Our target was a DUF7053 domain-containing protein from Leotiomycetes, possibly just one domain of it.

Target sequence: MPRAAHTYNNSCPIPQNLSNTSVIAALHRHENLFTLQPLVSSYHEISSASDPDPDPYFDASGSPIKTYEVTENVVIVPGIGKWGTHAITTILYFQDVADGVKSRAITTGVVVRASFTVNKSDGSSLVRSDDDMETSSHSSSTLSESATVECSSLLMPFVKWSMERAHQDICRKLVEKIASEQ

Starting nanobody, numbered sequentially along the chain: EVQLVESGGGLVQPGGSLRLSCAASGVTLSAYGGGWFRQAPGKGREFVATHQTIDGETRTNYADSVKGRFTISRDNAGNSVYLQMNSLRAEDTAVYYCLFPNIFPLFFPPLYEYWGQGTQVTVSS

A model of the two together, with the target as the first chain:
Amino acid sequence: MPRAAHTYNNSCPIPQNLSNTSVIAALHRHENLFTLQPLVSSYHEISSASDPDPDPYFDASGSPIKTYEVTENVVIVPGIGKWGTHAITTILYFQDVADGVKSRAITTGVVVRASFTVNKSDGSSLVRSDDDMETSSHSSSTLSESATVECSSLLMPFVKWSMERAHQDICRKLVEKIASEQ
Amino acid sequence: EVQLVESGGGLVQPGGSLRLSCAASGVTLSAYGGGWFRQAPGKGREFVATHQTIDGETRTNYADSVKGRFTISRDNAGNSVYLQMNSLRAEDTAVYYCLFPNIFPLFFPPLYEYWGQGTQVTVSS
């Protein structure tokens, strides 16, 4: 069965009350990313030796890959509590890099590889015209995500829109989460 | 446990119509999208149609081979998705399967998918 791939690119500004270093540190606390999903009920770190094939997406000479098993409780039959839910488990891989983090999520038939990068402001900023009394020279840095979903060409029509919706706001939601925890 | 049951298949002449149904138990369709794929004898599986709702917005998609002839819809009050098939052709002969992918992804892929046992559609003189 042929495989298909699709890439989503997203970014948002980092508010001035967050330093680039603090955002990078928050990205290196991997639970900040996967707990953005409200259905996550539990998680734990597992040995990366359970990955049978190394992924060249990760840098073999870079930081160690941390692996997590993440469980979500999905409501299947509403109104009967735990009897109407189903537990779904996903394996997540993370590698810290200097300006962000790389991740890989694997579930039945679908692989998502994502890279989150903090892009520093170059420093110089263009001062606005005279009709703007308060000009800021603080160009904000940005948080960017590049995510590639890979699955069979049969599944891509079902997956594509949900992945687009999930990733269009992910950078903004992460920044808002970090800011709210200060 | 989630179970999907397709029905409505059968033998029909070229140019005829059939309406397929997929009933889900153990899941609420309002929380998940639905769709159809098919497998003709000796061929791989082929996407047919999707009906998805995310944050109150609904989108449908169709394979080029069925656009204008097939219509996917969903029962808002129940756990059913439908495929109205008009102007049927011999090449539409296949087993038709429904699919309900999970639609709660942040950066995760769909968390699970279910498909039924299929319903046979045969278009023949």

Every structure and every change in binding here came from a computer model's assessment of predicted interfaces, and none was measured.

We began with Q52→L + L106→V. In CDR2, Q52 lay against target F158 and W161 and hydrogen-bonded to the F158 backbone; in CDR3, L106 touched target Q37 and bonded to it through its backbone. Predicted affinity was severely compromised. The model could not place this mutant reliably, so there were no new contacts to interpret, although leucine could not have supplied glutamine's side-chain hydrogen bond.

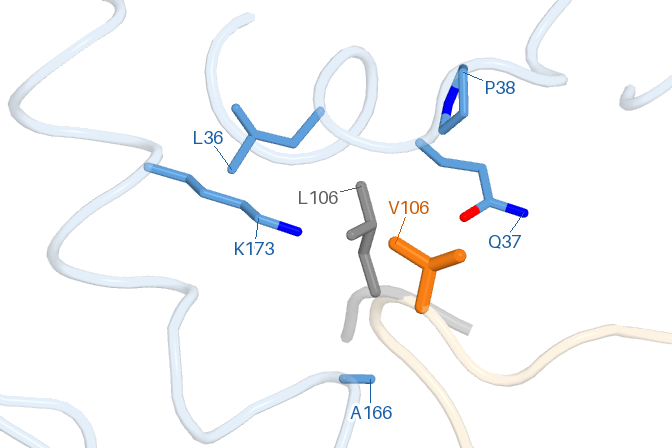
L106→V overlaid on the parent's pose near target L36, Q37 and A166, with the old side chain gray, the new one orange and target residues blue. Each close-up shows one of several predicted models, with close polar atoms joined by dashes; a bond that most other predictions lack is treated as absent in the text.

Next came Y32→I + T53→S, in CDR1 and CDR2, where the old residues only grazed target V75 and W161, respectively. The pair weakened predicted affinity. I32 found no stable partner and S53 still brushed W161, so the contacts offered little explanation.

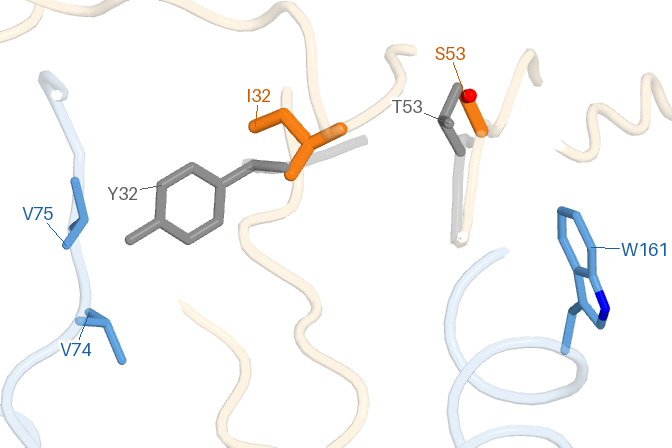
Y32→I + T53→S beside target V74, V75 and W161.

N102→R + F107→L changed CDR3. N102 hardly reached target V74, while F107 rested on target L92 and I170. This mutant was predicted to be favorable for binding and became the parent. R102 skimmed target I76 and H86, and L107 kept I170 while exchanging L92 for F34. A smaller, flexible side chain may have fitted that hydrophobic pocket better, though the two substitutions were not separated.

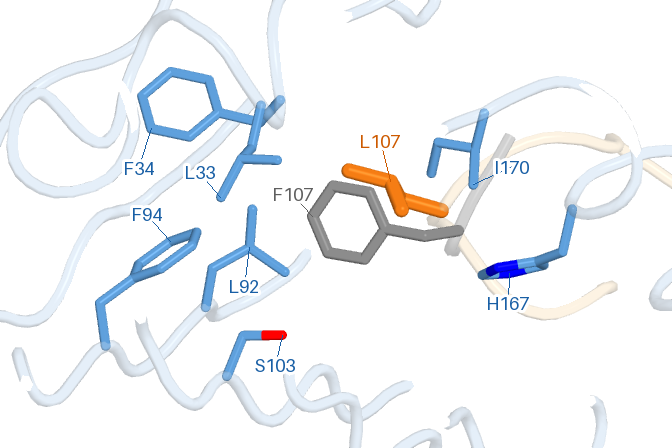
F107→L among target L33, F34, L92 and I170.

P101→I + F108→Y stayed in CDR3. P101 touched target F158, and F108 lay across target V40, V70, E72, T90 and L92. The model suggested a tighter binder, and both substitutions were carried forward. I101 retained F158, while Y108 met target Q37, L92, A105 and V112. Nearby, binder I103 gained target V159 and binder L107 gained target A166. Removing a proline and adding a hydroxyl may together have let the loop settle differently.

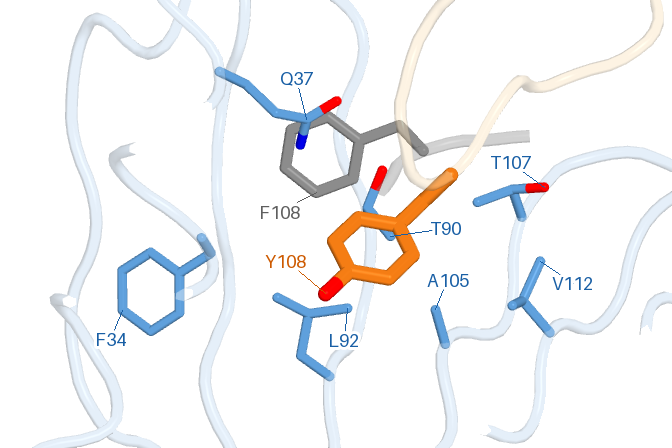
F108→Y with target Q37, L92, A105 and V112.

In F104→R + P109→V, the original phenylalanine contacted target V74 and made a backbone hydrogen bond to target S162, and the proline touched target M163. Swapping these into the parent barely altered predicted binding, so the parent stayed. R104 lay against target L39 with a backbone bond to Q37, and V109 moved to target V110. The new contacts apparently made up for the old.

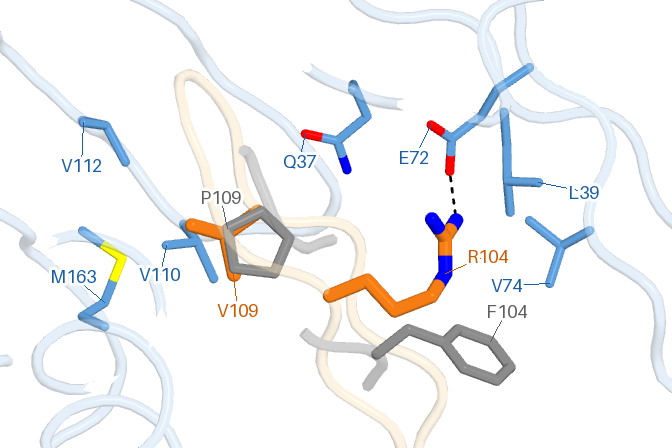
F104→R + P109→V near target Q37, L39, V74, V110 and M163.

The same valine appeared in R59→K + P109→V. R59, in CDR2, leaned on target W161, and P109 on target M163. Predicted affinity was essentially unaltered, and neither substitution was kept. K59 preserved the positive charge and the tryptophan contact; V109 touched target V110 and M163 and made a backbone bond to T108. Either small nonpolar residue seemed acceptable at binder position 109.

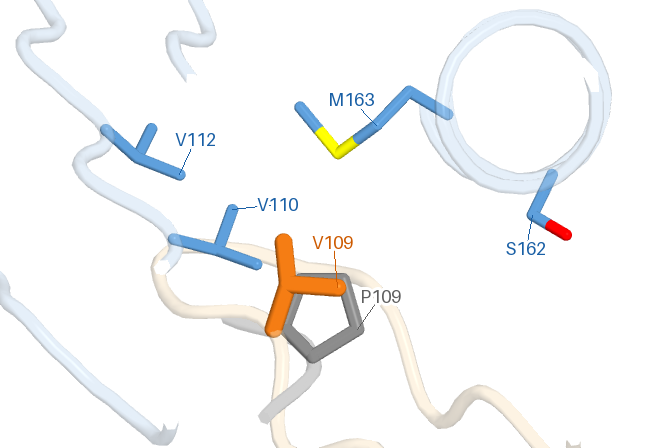
P109→V beside target V110, V112 and M163.

For I54→F + Y108→R, the starting points were I54 in CDR2, against target W161, S162 and R165, and Y108, against target Q37, L92, A105 and V112. The pair lowered predicted affinity. F54 touched target W161, R165 and A166, and R108 formed a salt bridge with target E72, but binder D55 lost its bridge to R165. The new ion pair may not have repaid that loss and the cost of placing a charge beside target L92.

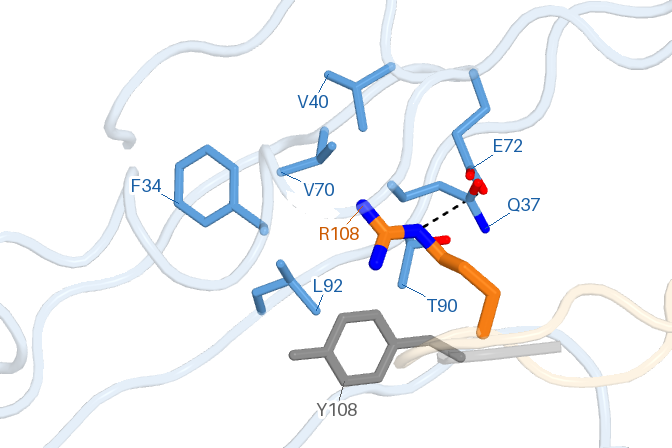
Y108→R with target Q37, E72, T90 and L92.

Then came Q52→N + Y112→H. Q52 had its hydrogen bond to the target F158 backbone, and Y112, in CDR3, touched target T108. The combination was predicted to be strongly unfavorable for binding. N52 still met target F158 and W161 but made no hydrogen bond, and H112 turned to target I76. Asparagine, one carbon shorter, probably could not reach the backbone, though the histidine may also have contributed.

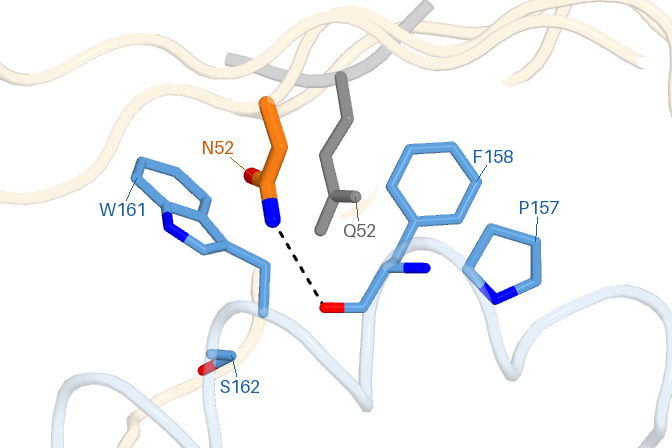
Q52→N near target P157, F158, W161 and S162.

With G33→V + E57→F, we had a CDR1 glycine just brushing target F158, and a CDR2 glutamate that touched target W161 and formed a salt bridge with R165. The prediction was a much looser binder. The pose shifted: V33 pressed on target F158, F57 scarcely reached W161 or R165, and binder Q52 lost hold of F158. Added bulk may have displaced the nanobody just as it gave up a useful charge.

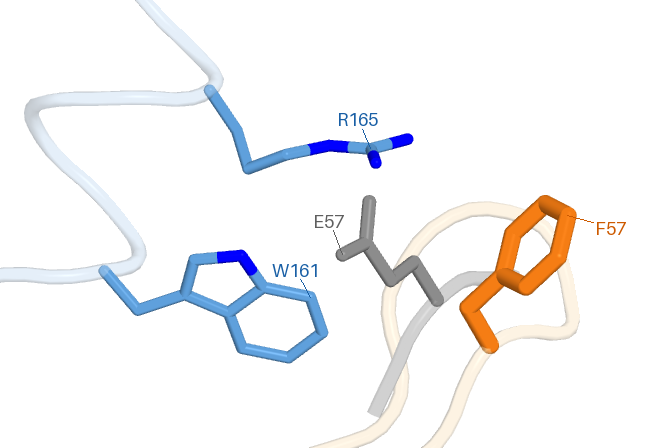
E57→F near target W161 and R165, with the parent overlaid on the mutant's pose.

I54→L + R59→E lay wholly in CDR2. Both old residues touched target W161, and I54 also met target S162 and R165. Introduced into the parent, they greatly impaired modelled binding. L54 lost S162 but made a backbone bond to R165, while E59 hydrogen-bonded to W161. Those contacts hardly explained so large a drop. One possibility was the charge reversal near target E164, which binder R59 had paired with in the starting design.

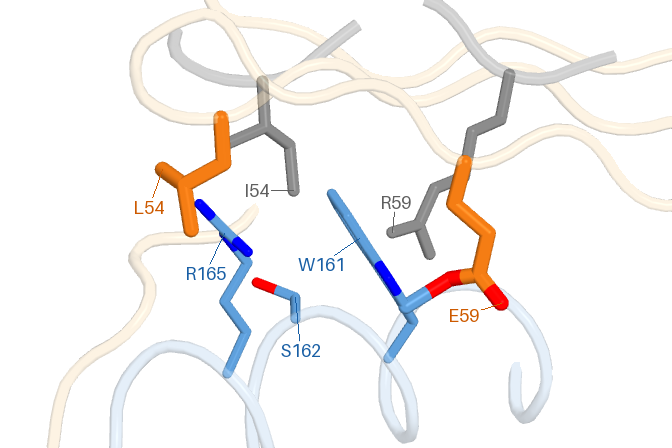
I54→L + R59→E against target W161, S162 and R165.

Back in CDR3, we had L107→I + Y108→D. L107 contacted target Q37, A166, H167 and I170, with backbone bonds to Q37 and H167; Y108 covered target Q37, L92, A105 and V112. Predicted affinity was compromised. I107 kept both bonds and most contacts, whereas D108 retained only A105 and sat close to target E72. Losing the ring and bringing two negative charges together seemed the likelier cause.

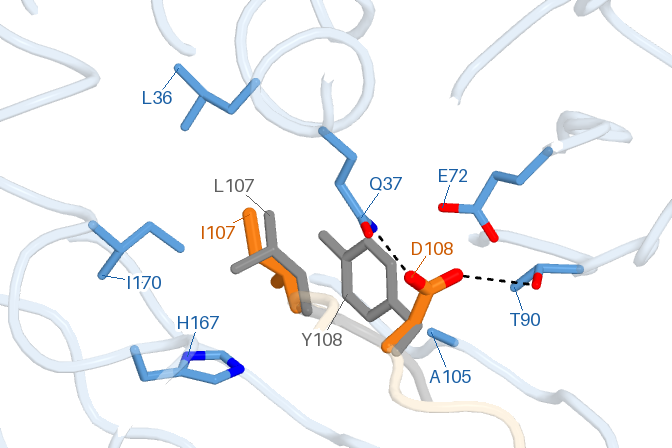
L107→I + Y108→D among target Q37, E72, A105, H167 and I170.

R102→N + F104→R restored one starting residue and revisited another site. R102 rested on target I76, and F104 touched target V74 with a backbone bond to S162. This left predicted affinity about where it was, and the parent stood. N102 only grazed I76, while R104 kept the backbone bond, which needs no particular side chain. Both positions looked tolerant, hinting that L107 had mattered more than R102 when those two arrived together.

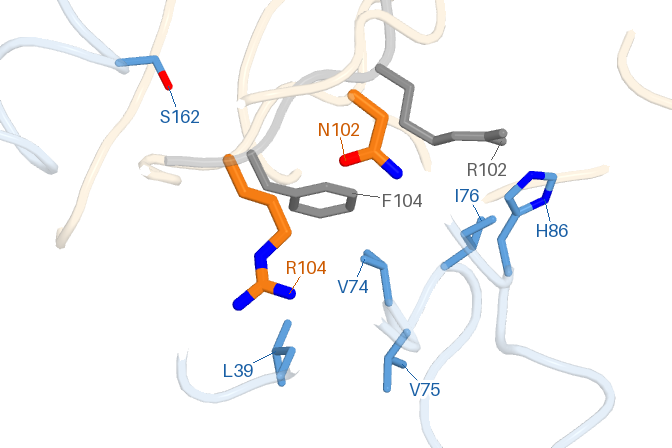
R102→N + F104→R near target V74, I76 and S162.

In Q52→Y + P110→Q, the glutamine again started out bonded to the target F158 backbone, and the CDR3 proline lay on target I88 and T107. The model judged this unfavorable for binding. Y52 touched target F158 and W161 without the hydrogen bond; Q110 kept the proline's partners and added a bond to target T90. All three replacements of Q52 had now fared badly, which suggested its bond mattered, although each came with a second substitution.

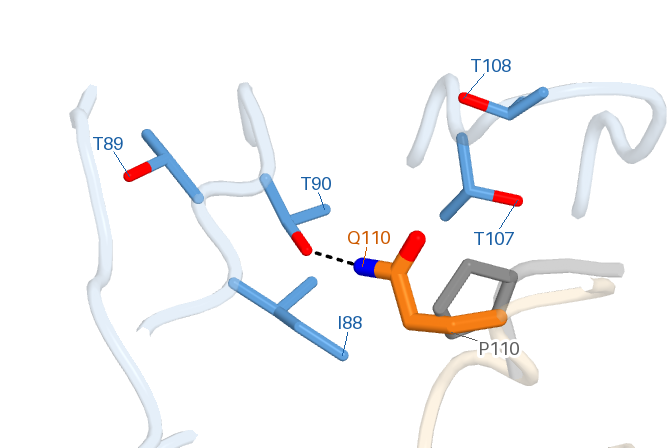
P110→Q beside target I88, T90 and T107.

G34→A + Y112→I paired a CDR1 glycine that hardly touched target F158 with the tyrosine that contacted target T108. The prediction was a much tighter binder, and this became the parent. A34 still only grazed F158, and I112 lay against target I76. Binder I101 gained target L155, and binder I103 gained F158. Isoleucine plausibly suited its nonpolar neighbor, and alanine may have steadied the fold. But H112 had also reached I76, so that contact alone could not explain the gain.

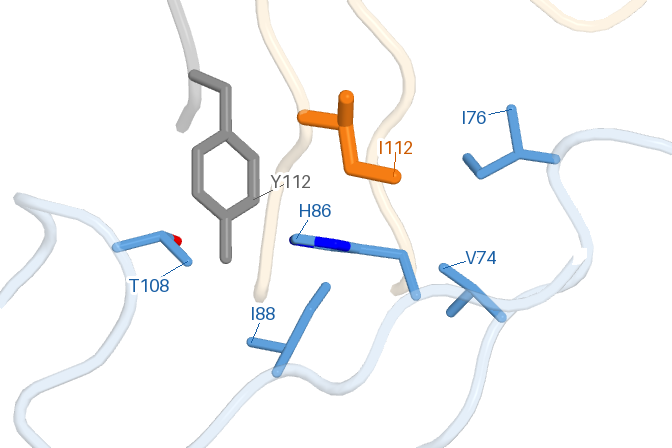
Y112→I among target V74, I76, I88 and T108.

Y32→I + L107→F came next. Y32 had no lasting target contact, while L107 sat among target L33, F34, F116 and I170, with a backbone bond to Q37. Putting these into the parent impaired predicted binding. I32 remained unengaged; F107 added target L92 and F94, but binder Y108 lost target V112. The larger ring may have crowded its neighbor, although Y32→I had also appeared in an earlier unfavorable mutant and could have been responsible.

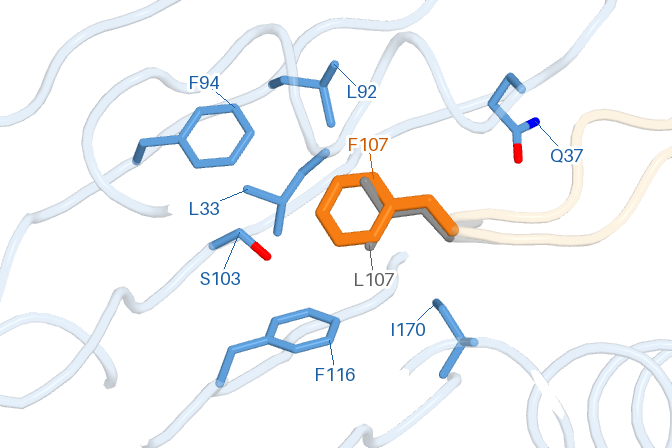
L107→F among target L33, L92, F94, F116 and I170.

For L106→F + Y108→Q, the leucine started against target L36, A166 and K173, with backbone bonds to Q37 and H167. The tyrosine spanned target Q37, E72, T90, L92, A105, T107 and V112, hydrogen-bonding to E72. Predicted affinity fell. F106 lost A166, K173 and the Q37 bond. Q108 still bonded to E72 and added a bond to the target F34 backbone, but covered less of the surface. Polar bonds apparently could not replace the lost fit.

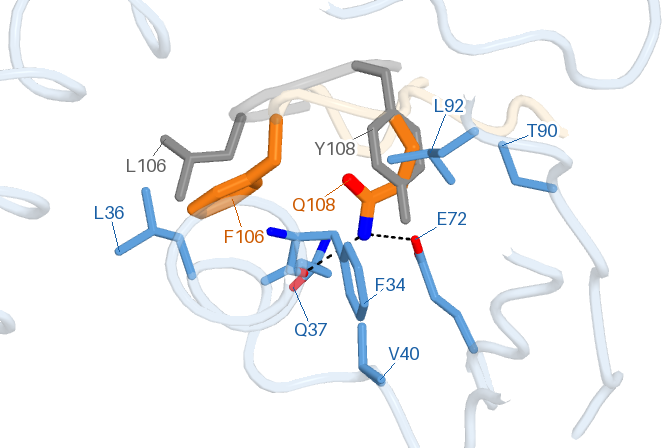
L106→F + Y108→Q with target F34, L36, Q37, E72 and L92.

I103→N + I112→H replaced two CDR3 isoleucines, the first touching target F158, V159 and S162, the second target I76. The change weakened predicted affinity. N103 only brushed F158, and H112 had no consistent partner. Polar side chains probably suited these largely hydrophobic patches poorly, though their separate effects remained unknown.

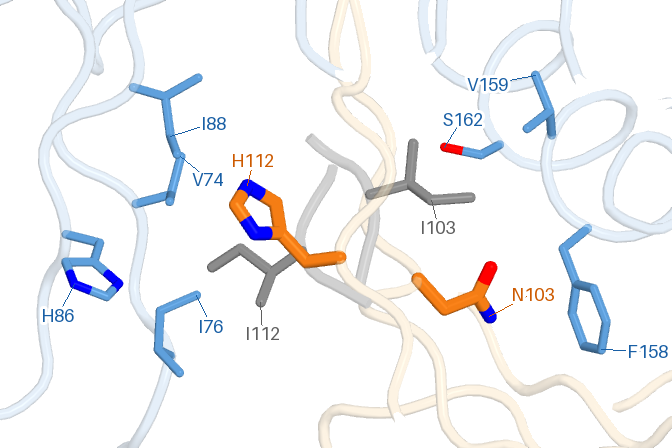
I103→N + I112→H near target I76, F158, V159 and S162.

The best design overall was therefore the parent carrying G34→A + P101→I + N102→R + F107→L + F108→Y + Y112→I. It had a confidently modelled interface and was predicted to bind far better than the starting nanobody.

Final sequence: EVQLVESGGGLVQPGGSLRLSCAASGVTLSAYGAGWFRQAPGKGREFVATHQTIDGETRTNYADSVKGRFTISRDNAGNSVYLQMNSLRAEDTAVYYCLFIRIFPLLYPPLIEYWGQGTQVTVSS

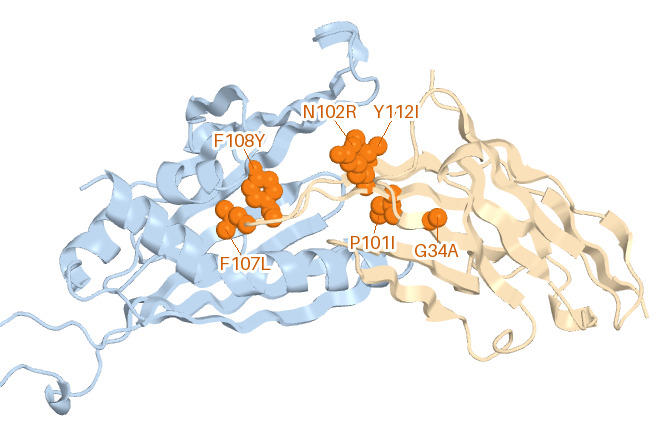
The whole final complex, with the target pale blue, the binder pale orange and side chains differing from the start shown as orange spheres.

So what did this target want? Substitutions always came in pairs, so preferences at single positions remain inferences. The predictions favored a mostly hydrophobic CDR3: isoleucines at binder positions 101 and 103 around target F158, and another at 112 against target I76. They favored leucine at 106 against target L36 and A166, and at 107 in the pocket of target L33, F34, F116 and I170, with the loop's backbone bonding to target Q37 and H167. At binder position 108 they favored tyrosine, whose ring covered nonpolar surface while its hydroxyl could reach target E72.

Along the target helix bearing F158, W161 and R165, the predictions favored keeping CDR2 intact: Q52 for its bond to the target backbone, I54 for packing, acidic D55 and E57 facing target R165, and a positive residue at 59. Alanine at binder position 34 came with the largest gain, while positions 102, 104 and 109 allowed some freedom.

The things to avoid, by these predictions, were replacing binder Q52, adding bulk at 33 while removing the acid at 57, reversing the charge at 59, putting polar residues at 103 and 112, and trading Y108 for a charged or amide side chain. Extra contacts or a new salt bridge did not, on their own, make a better predicted binder.